The target was an integrative and conjugative element protein from Streptococcus, possibly a single domain of it: MTQFQVRISGEAAYYLRMLKEKYETSEGINITKATILTRAFQNSKTVTNWTKVVQDNSISLKNIYPVEEKELKLNVALSDEVAEGIKKYKEILPSATNTQSVTLGICVKFLLKAELMTQLNHDISEPEKDFDKKFSILEKQLLEIVAPVNHKLLSDTIWNFKNNFIK

The starting design was a 72-residue minibinder: SNISDKEFRRRPKAARPRVAVLYQIYGTFKRRVERLAAGAGARDMKRLKRLLGDAKNMTNQMPDTVKARVMQ

Co-folded model of the target and the binder:
Amino acid sequence: MTQFQVRISGEAAYYLRMLKEKYETSEGINITKATILTRAFQNSKTVTNWTKVVQDNSISLKNIYPVEEKELKLNVALSDEVAEGIKKYKEILPSATNTQSVTLGICVKFLLKAELMTQLNHDISEPEKDFDKKFSILEKQLLEIVAPVNHKLLSDTIWNFKNNFIK
Amino acid sequence: SNISDKEFRRRPKAARPRVAVLYQIYGTFKRRVERLAAGAGARDMKRLKRLLGDAKNMTNQMPDTVKARVMQ
């Protein structure tokens, strides 16, 4: 377990509140911030259109209850895989945001936004059809060369590369 | 005229082509895949080079909207 500390925006804190409410209503148990971040990261592996996530305006932020200063400091215990995986979004998101770089807080924001859009049945997994087919063929053929012990790392590597071609 | 690659390179960083960013992303991908395939036999290494070439060519087929943003 790694202690994951990041300063987040009010927008990100709001997404966290909405996800907490939605999960707890659906599951009937307390859902921690660590669990929400972990689910957001794991489900993010299916997102193929990060430009659509970044540019989405369908989630209203008007009339949001003020976010307390405590809510802007996220401090949770995450597995090493999840913590490192979230940090890797610093390599992916700049192209979707049309910027040179993004902060870790921005990575958390868009992971939470993507998860919330998924829970609201927004279609963010709409792939570029020809690119998805080409990447699937590429992955299959590379898996034939790379030793099985490295297959998970290879799939993560291809996923990272693929996501830079999403609009 | 003295306008050349040197004058082009003096442009503000925000005006750099997005193609350069995508080329850097490909380079990172290539290095990681080559590391994960370390120790592969000669036939598999030849096949790997072909597949990495295919992946590089995918950057030339990216949506025109991404390419146009580099020029904007």

The site was mostly helical, with a hydrophobic face that included target Phe131, Leu138, Leu142, Ile145, Phe161 and Phe165. The binder laid two helices across it. All structures and effects described here came from computation, and none was measured experimentally. Each variant carried mutations in the binder and was compared with the parent sequence, the best design up to that point.

The mutation p.Phe29Leu, in helix 1, was predicted to be harmful. The phenylalanine had rested against target Thr157, Ile158 and Phe161, whereas leucine reached only Phe161. The binder also shifted, and its Thr59 left target Phe165.

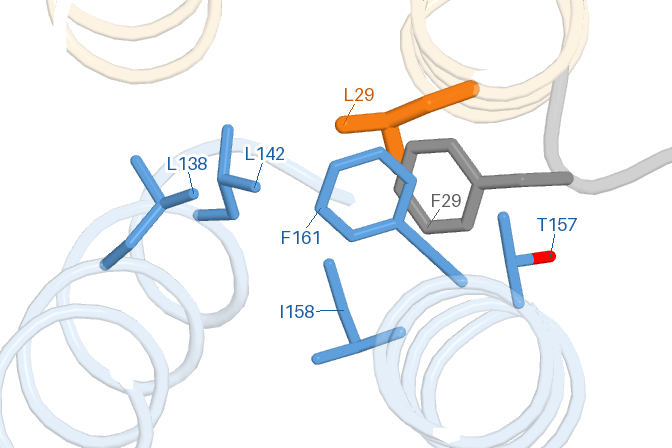
The p.Phe29Leu site, with the old side chain in gray, the new one in orange, and target residues including Thr157, Ile158 and Phe161 in blue. In every panel, a dashed line is a polar contact in that particular model; the text goes by what most predictions agree on, which may be fewer bonds.

Together, p.Val21Lys, p.Phe29Ser and p.Pro63Ile were favored by the calculation, and this variant became the parent sequence. In helix 1, Lys21 grazed target Asn164 and Ser29 kept only Phe161. In helix 2, position 63 exchanged target Phe131 for a faint contact with Ser95. The binder resettled, bringing its Val33, Met58 and Thr65 against target Leu154, Phe131 and Pro127, respectively. The new seating may explain the gain, but no single mutation could be credited.

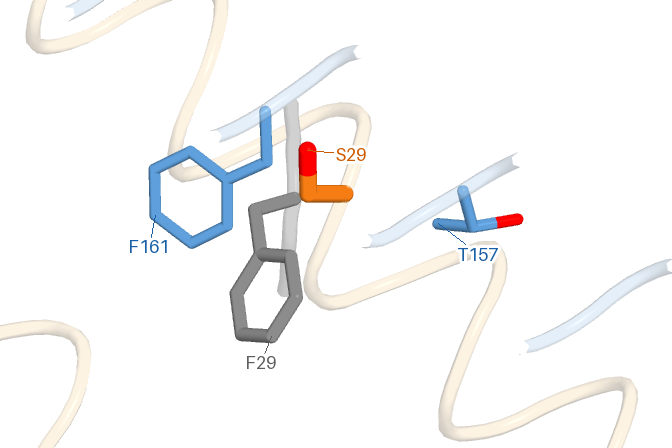
Target Thr157 and Phe161 beside p.Phe29Ser, with the old binder laid onto the new pose.

Combining p.Ile25Val, p.Arg32Ala and p.Met58Val gave a poorer predicted binder. Both valines kept their predecessors' largely aromatic partners, but Ala32 scarcely reached target Thr157, and the recent contacts with target Leu154 and Pro127 disappeared. Shortening three side chains at once probably loosened the fit.

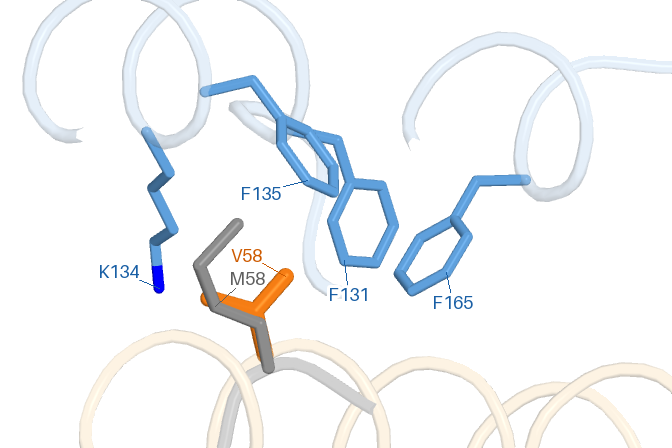
The p.Met58Val site among target Phe131, Lys134, Phe135 and Phe165.

The pair p.Ser29Ile and p.Met62Val was strongly disfavored by the calculation. Ile29 added a contact with target Thr157, and Val62 still met target Phe131 and Phe165, yet binder Tyr26, Val33 and Thr65 lost contacts. Both new residues branch close to the backbone, which may have suited these helical positions poorly, although their effects were not separated.

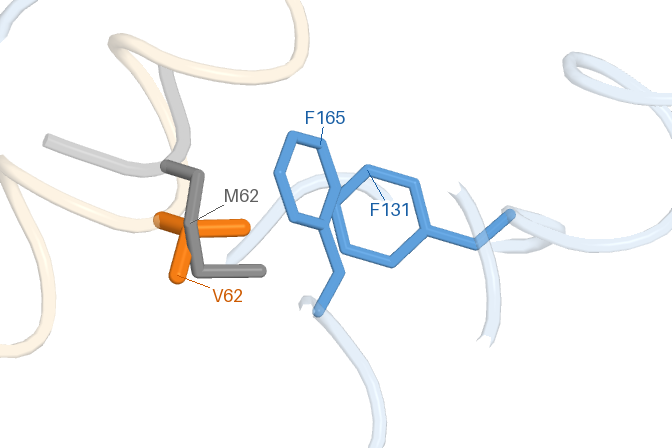
Target Phe131 and Phe165 around p.Met62Val.

In helix 2, p.Arg47Lys with p.Leu51Lys was expected to hurt. Lys47 stayed against target Ile145 but lacked arginine's salt bridge to Glu144, despite having the same charge. Lys51 lost target Leu138 and placed a charge beside the hydrophobic Leu142. Either change could have been responsible.

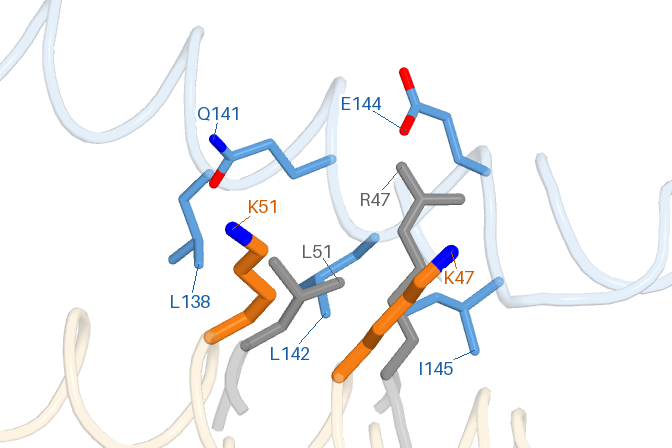
The mutations p.Arg47Lys and p.Leu51Lys opposite target Leu138, Gln141, Leu142, Glu144 and Ile145.

The calculation disfavored p.Leu36Ala in helix 1. Alanine preserved the backbone hydrogen bond to target Asn150 and touched Val146 and Leu153, but gave up leucine's packing against Asn150 and Leu154. A methyl group was probably too small to fill this patch.

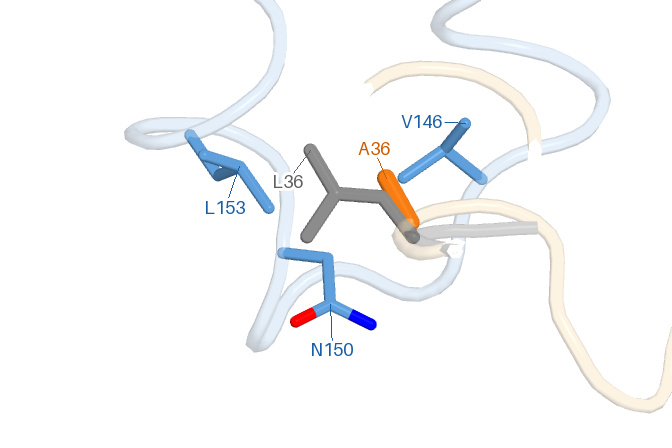
Target Val146, Asn150 and Leu153 around p.Leu36Ala, with the old binder laid onto the new pose.

On its own, p.Arg32Lys was predicted to be harmless, though it offered no advantage and was not kept. Lysine lay against target Thr157 as arginine had, suggesting that either long side chain could serve. Elsewhere, binder Asp64 and Met71 gained contacts with target Ser95 and Lys88, while the contact with Pro127 was lost.

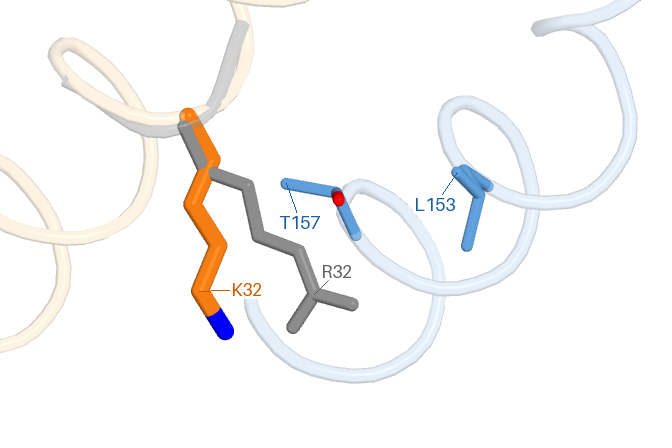
The p.Arg32Lys site beside target Leu153 and Thr157.

A variant with p.Thr59Leu and p.Met71Tyr, both in helix 2, was a much poorer predicted binder. Leu59 retained target Phe165, but Tyr71 met only target Ile92, where methionine had also reached Tyr89. Binder Ala55 and Thr65 lost contacts too. A rigid ring may have fitted less well than flexible methionine, though Leu59 could have shared the blame.

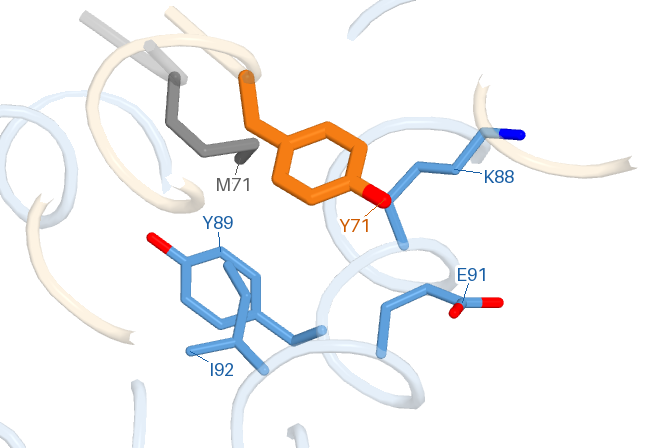
Target Lys88, Tyr89, Glu91 and Ile92 around p.Met71Tyr.

In helix 1, p.Arg18Lys plus p.Leu36Phe was predicted to be harmful. Lys18 kept hydrogen bonds to the target backbone at Asn164 and Lys167 but lost the one at Phe165. Phe36 retained leucine's neighbors and added target Val146, yet its backbone hydrogen bond to Asn150 was gone. The extra bulk apparently did not repay the lost polar contacts.

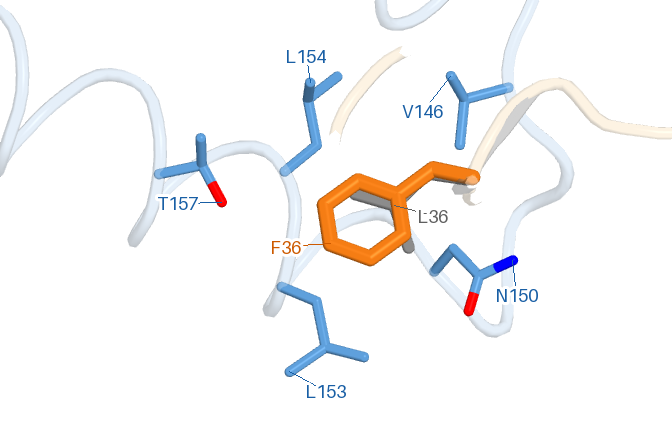
The p.Leu36Phe site near target Val146, Asn150, Leu153 and Leu154, with the old binder laid onto the new pose.

The single mutation p.Asp44Leu was expected to hurt badly. Aspartate in helix 2 had leaned on target Ile145, so leucine might have seemed a natural match, but the variant could not be placed reliably on the target. The old contact did not explain so large an effect.

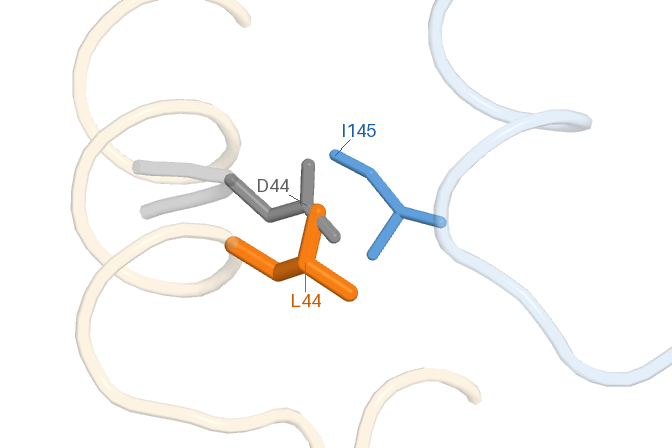
Target Ile145 next to p.Asp44Leu.

The combination of p.Tyr26Phe, p.Arg32Thr and p.Leu51Val was heavily disfavored by the calculation. The original residues had touched target Phe161, Thr157 and the patch around Leu142, respectively. No dependable arrangement of the complex emerged, so the lost hydroxyl and the shortened side chains all remained suspects.

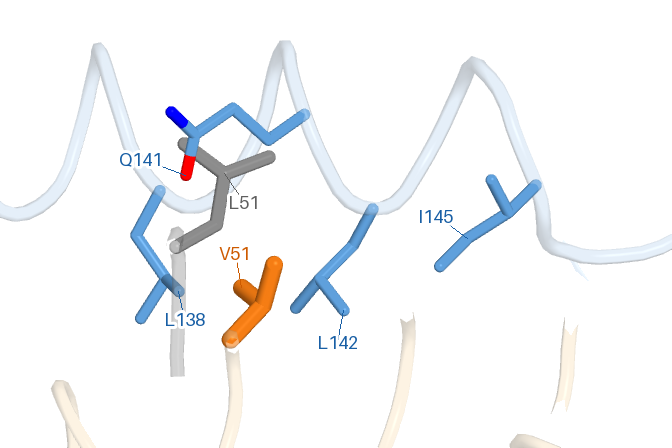
The p.Leu51Val site with target Leu138, Gln141, Leu142 and Ile145.

Introducing p.Arg32Ile, p.Ala37Met and p.Met62Leu produced a far poorer predicted binder. In the parent sequence, Arg32 met target Thr157, Ala37 brushed Ile145 and Val146, and Met62 lay against Phe131 and Phe165. Crowding at position 37 or altered shape at the others was plausible, but the modelled complex was too uncertain to tell.

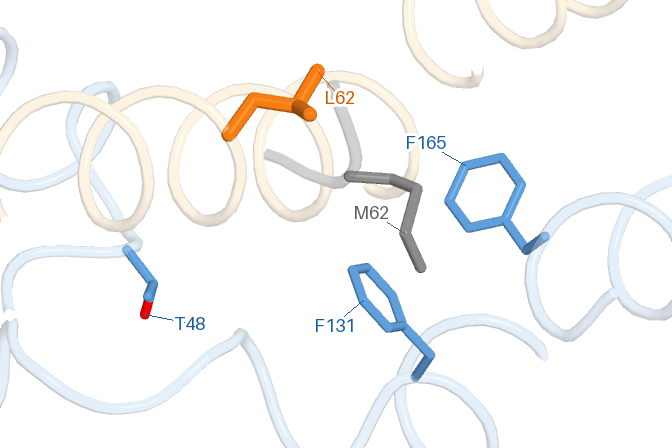
Target Thr48, Phe131 and Phe165 around p.Met62Leu, with the variant laid onto the earlier design's pose.

The mutations p.Pro12Leu, p.Gln61Glu and p.Lys67Leu were jointly predicted to be very harmful. Pro12 had touched target Glu91, Gln61 had skirted a patch including Glu128, and Lys67 had contacted Ile92 and hydrogen-bonded to Ser95. A leucine side chain cannot make that bond, and Glu61 might have repelled target Glu128. Without a trustworthy pose, both ideas remained conjecture.

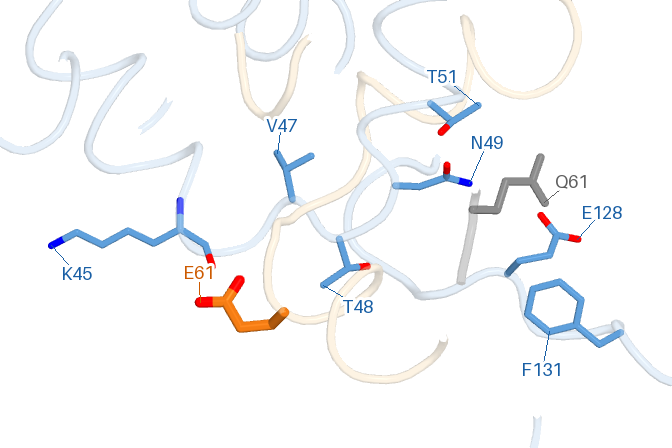
The p.Gln61Glu site near target Asn49, Thr51, Glu128 and Phe131, with the variant laid onto the earlier design's pose.

The calculation was indifferent to p.Tyr23Met, so the parent sequence stood. Tyrosine in helix 1 had only skimmed target Ser95, and methionine found no consistent partner, suggesting that little was at stake there.

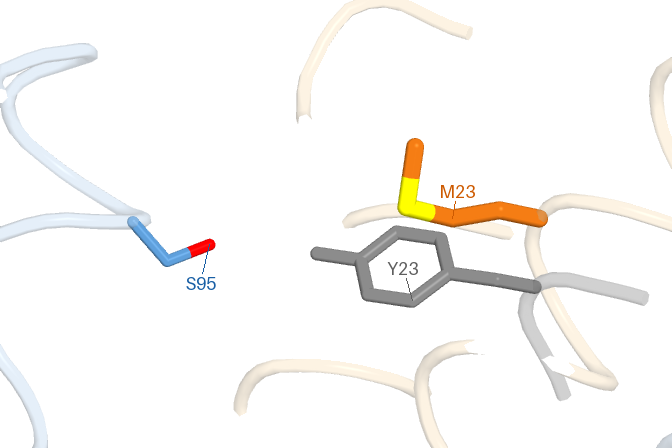
Target Ser95 and the p.Tyr23Met site.

Pairing p.Pro12Leu with p.Ile25Ala was predicted to be helpful, and both were carried forward. Leu12 still met target Glu91, and Ala25 still met Phe161 and Asn164. The gains lay near the binder's amino terminus, where Asn2 and Phe8 reached target Glu81 and Glu91, and Ile3 made a backbone hydrogen bond to target Lys88. The contact with target Pro127 was lost. Leucine and alanine both suit helices and may have helped helix 1 settle, but neither was tested alone.

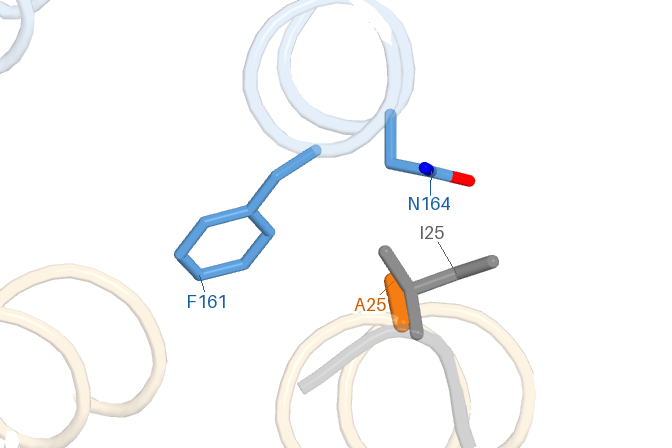
The p.Ile25Ala site beside target Phe161 and Asn164.

The reversion p.Ser29Phe was expected to hurt. The ring regained target Thr157 and Ile158, but binder Leu22 left target Phe165, Leu36 lost its hydrogen bond to target Asn150, and Arg69 approached the like-charged target Lys167. Better local packing seemed to come at the expense of the wider fit. Size alone was not the explanation, since leucine had earlier fared worse than phenylalanine.

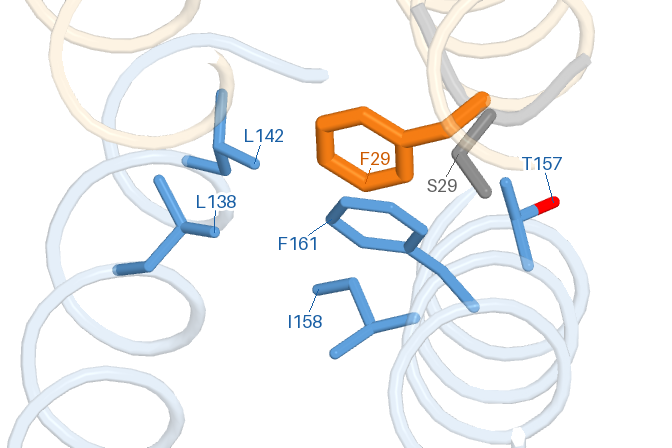
Target Leu138, Leu142, Thr157, Ile158 and Phe161 around p.Ser29Phe.

With p.Ala55Ile in helix 2, the design became a much poorer predicted binder. Isoleucine reached target Leu138 as well as Phe161, but binder Ala25 and Tyr26 lost their hold on Phe161, and the hydrogen bond to target Asn150 disappeared. The larger side chain probably wedged helix 1 away from the target.

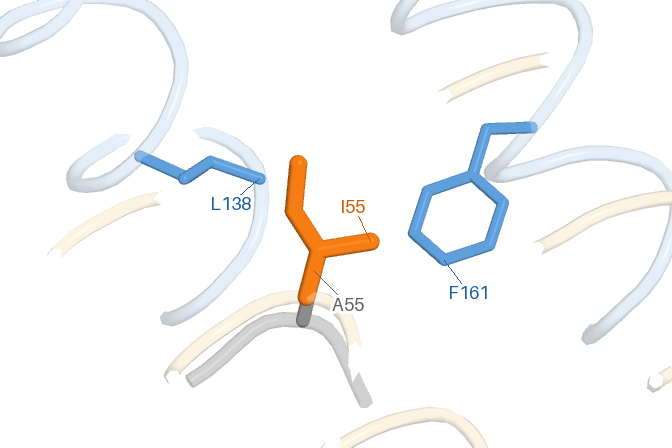
The p.Ala55Ile site with target Leu138 and Phe161.

The mutation p.Asp64Pro, in helix 2, was favored by the calculation and kept. Aspartate had sat against target Asn49, Trp50 and Thr51, hydrogen-bonding to Trp50 and Thr51, whereas proline rested on target Ser95 and Ala96. Binder Asn60 lost its contacts, but Ile63 settled against target Ser95, and Gln61 and Thr65 gained hydrogen bonds to target Thr51 and Thr48. Proline often disrupts helices, yet here its rigidity may have positioned its neighbors better.

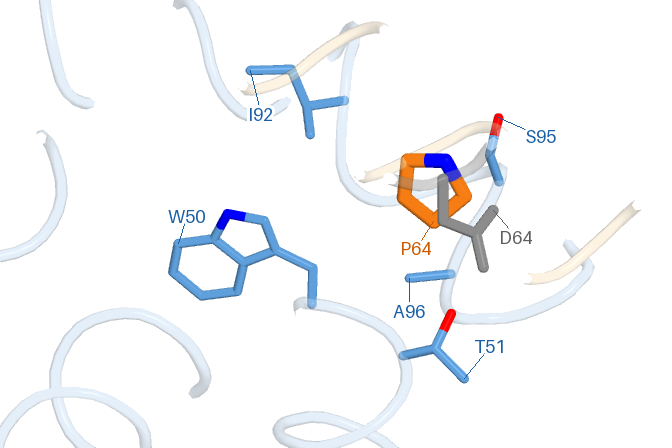
Target Trp50, Thr51, Ser95 and Ala96 around p.Asp64Pro, with the old binder laid onto the new pose.

The best design overall carried p.Pro12Leu, p.Val21Lys, p.Ile25Ala, p.Phe29Ser, p.Pro63Ile and p.Asp64Pro. It was a far better predicted binder than the start, with a confidently modelled interface.

Its sequence was: SNISDKEFRRRLKAARPRVAKLYQAYGTSKRRVERLAAGAGARDMKRLKRLLGDAKNMTNQMIPTVKARVMQ

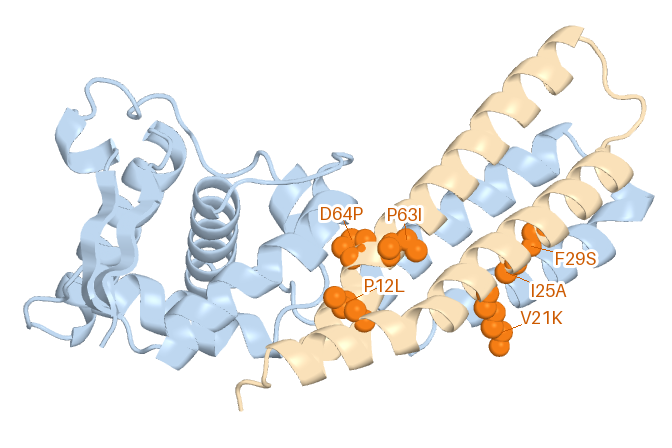
The whole final complex, with the target in pale blue, the binder in pale orange and side chains that differ from the start as orange spheres.

For this target, the predictions favored small binder residues around target Phe161: serine at 29, alanine at 55 and, on less direct evidence, alanine at 25. Larger hydrophobic side chains carried the surrounding interface, with binder Leu36 against target Leu153 and Leu154, Leu51 against Leu138 and Leu142, Met58 and Met62 against Phe131 and Phe165, and Met71 against Tyr89 and Ile92. Of these, only Leu36 was changed alone.

Toward the edges, the predictions favored binder Asp44, Pro64 and, in company with Ala25, Leu12. The preferred designs also kept Arg18 for the target backbone, Arg47 for target Glu144 and Lys67 for target Ser95, while position 32 accepted arginine or lysine. The calculations argued against adding bulk at 29 or 55, trimming Leu36 to alanine or putting leucine at 44, and they disfavored every combination that replaced Leu51 or an interface methionine.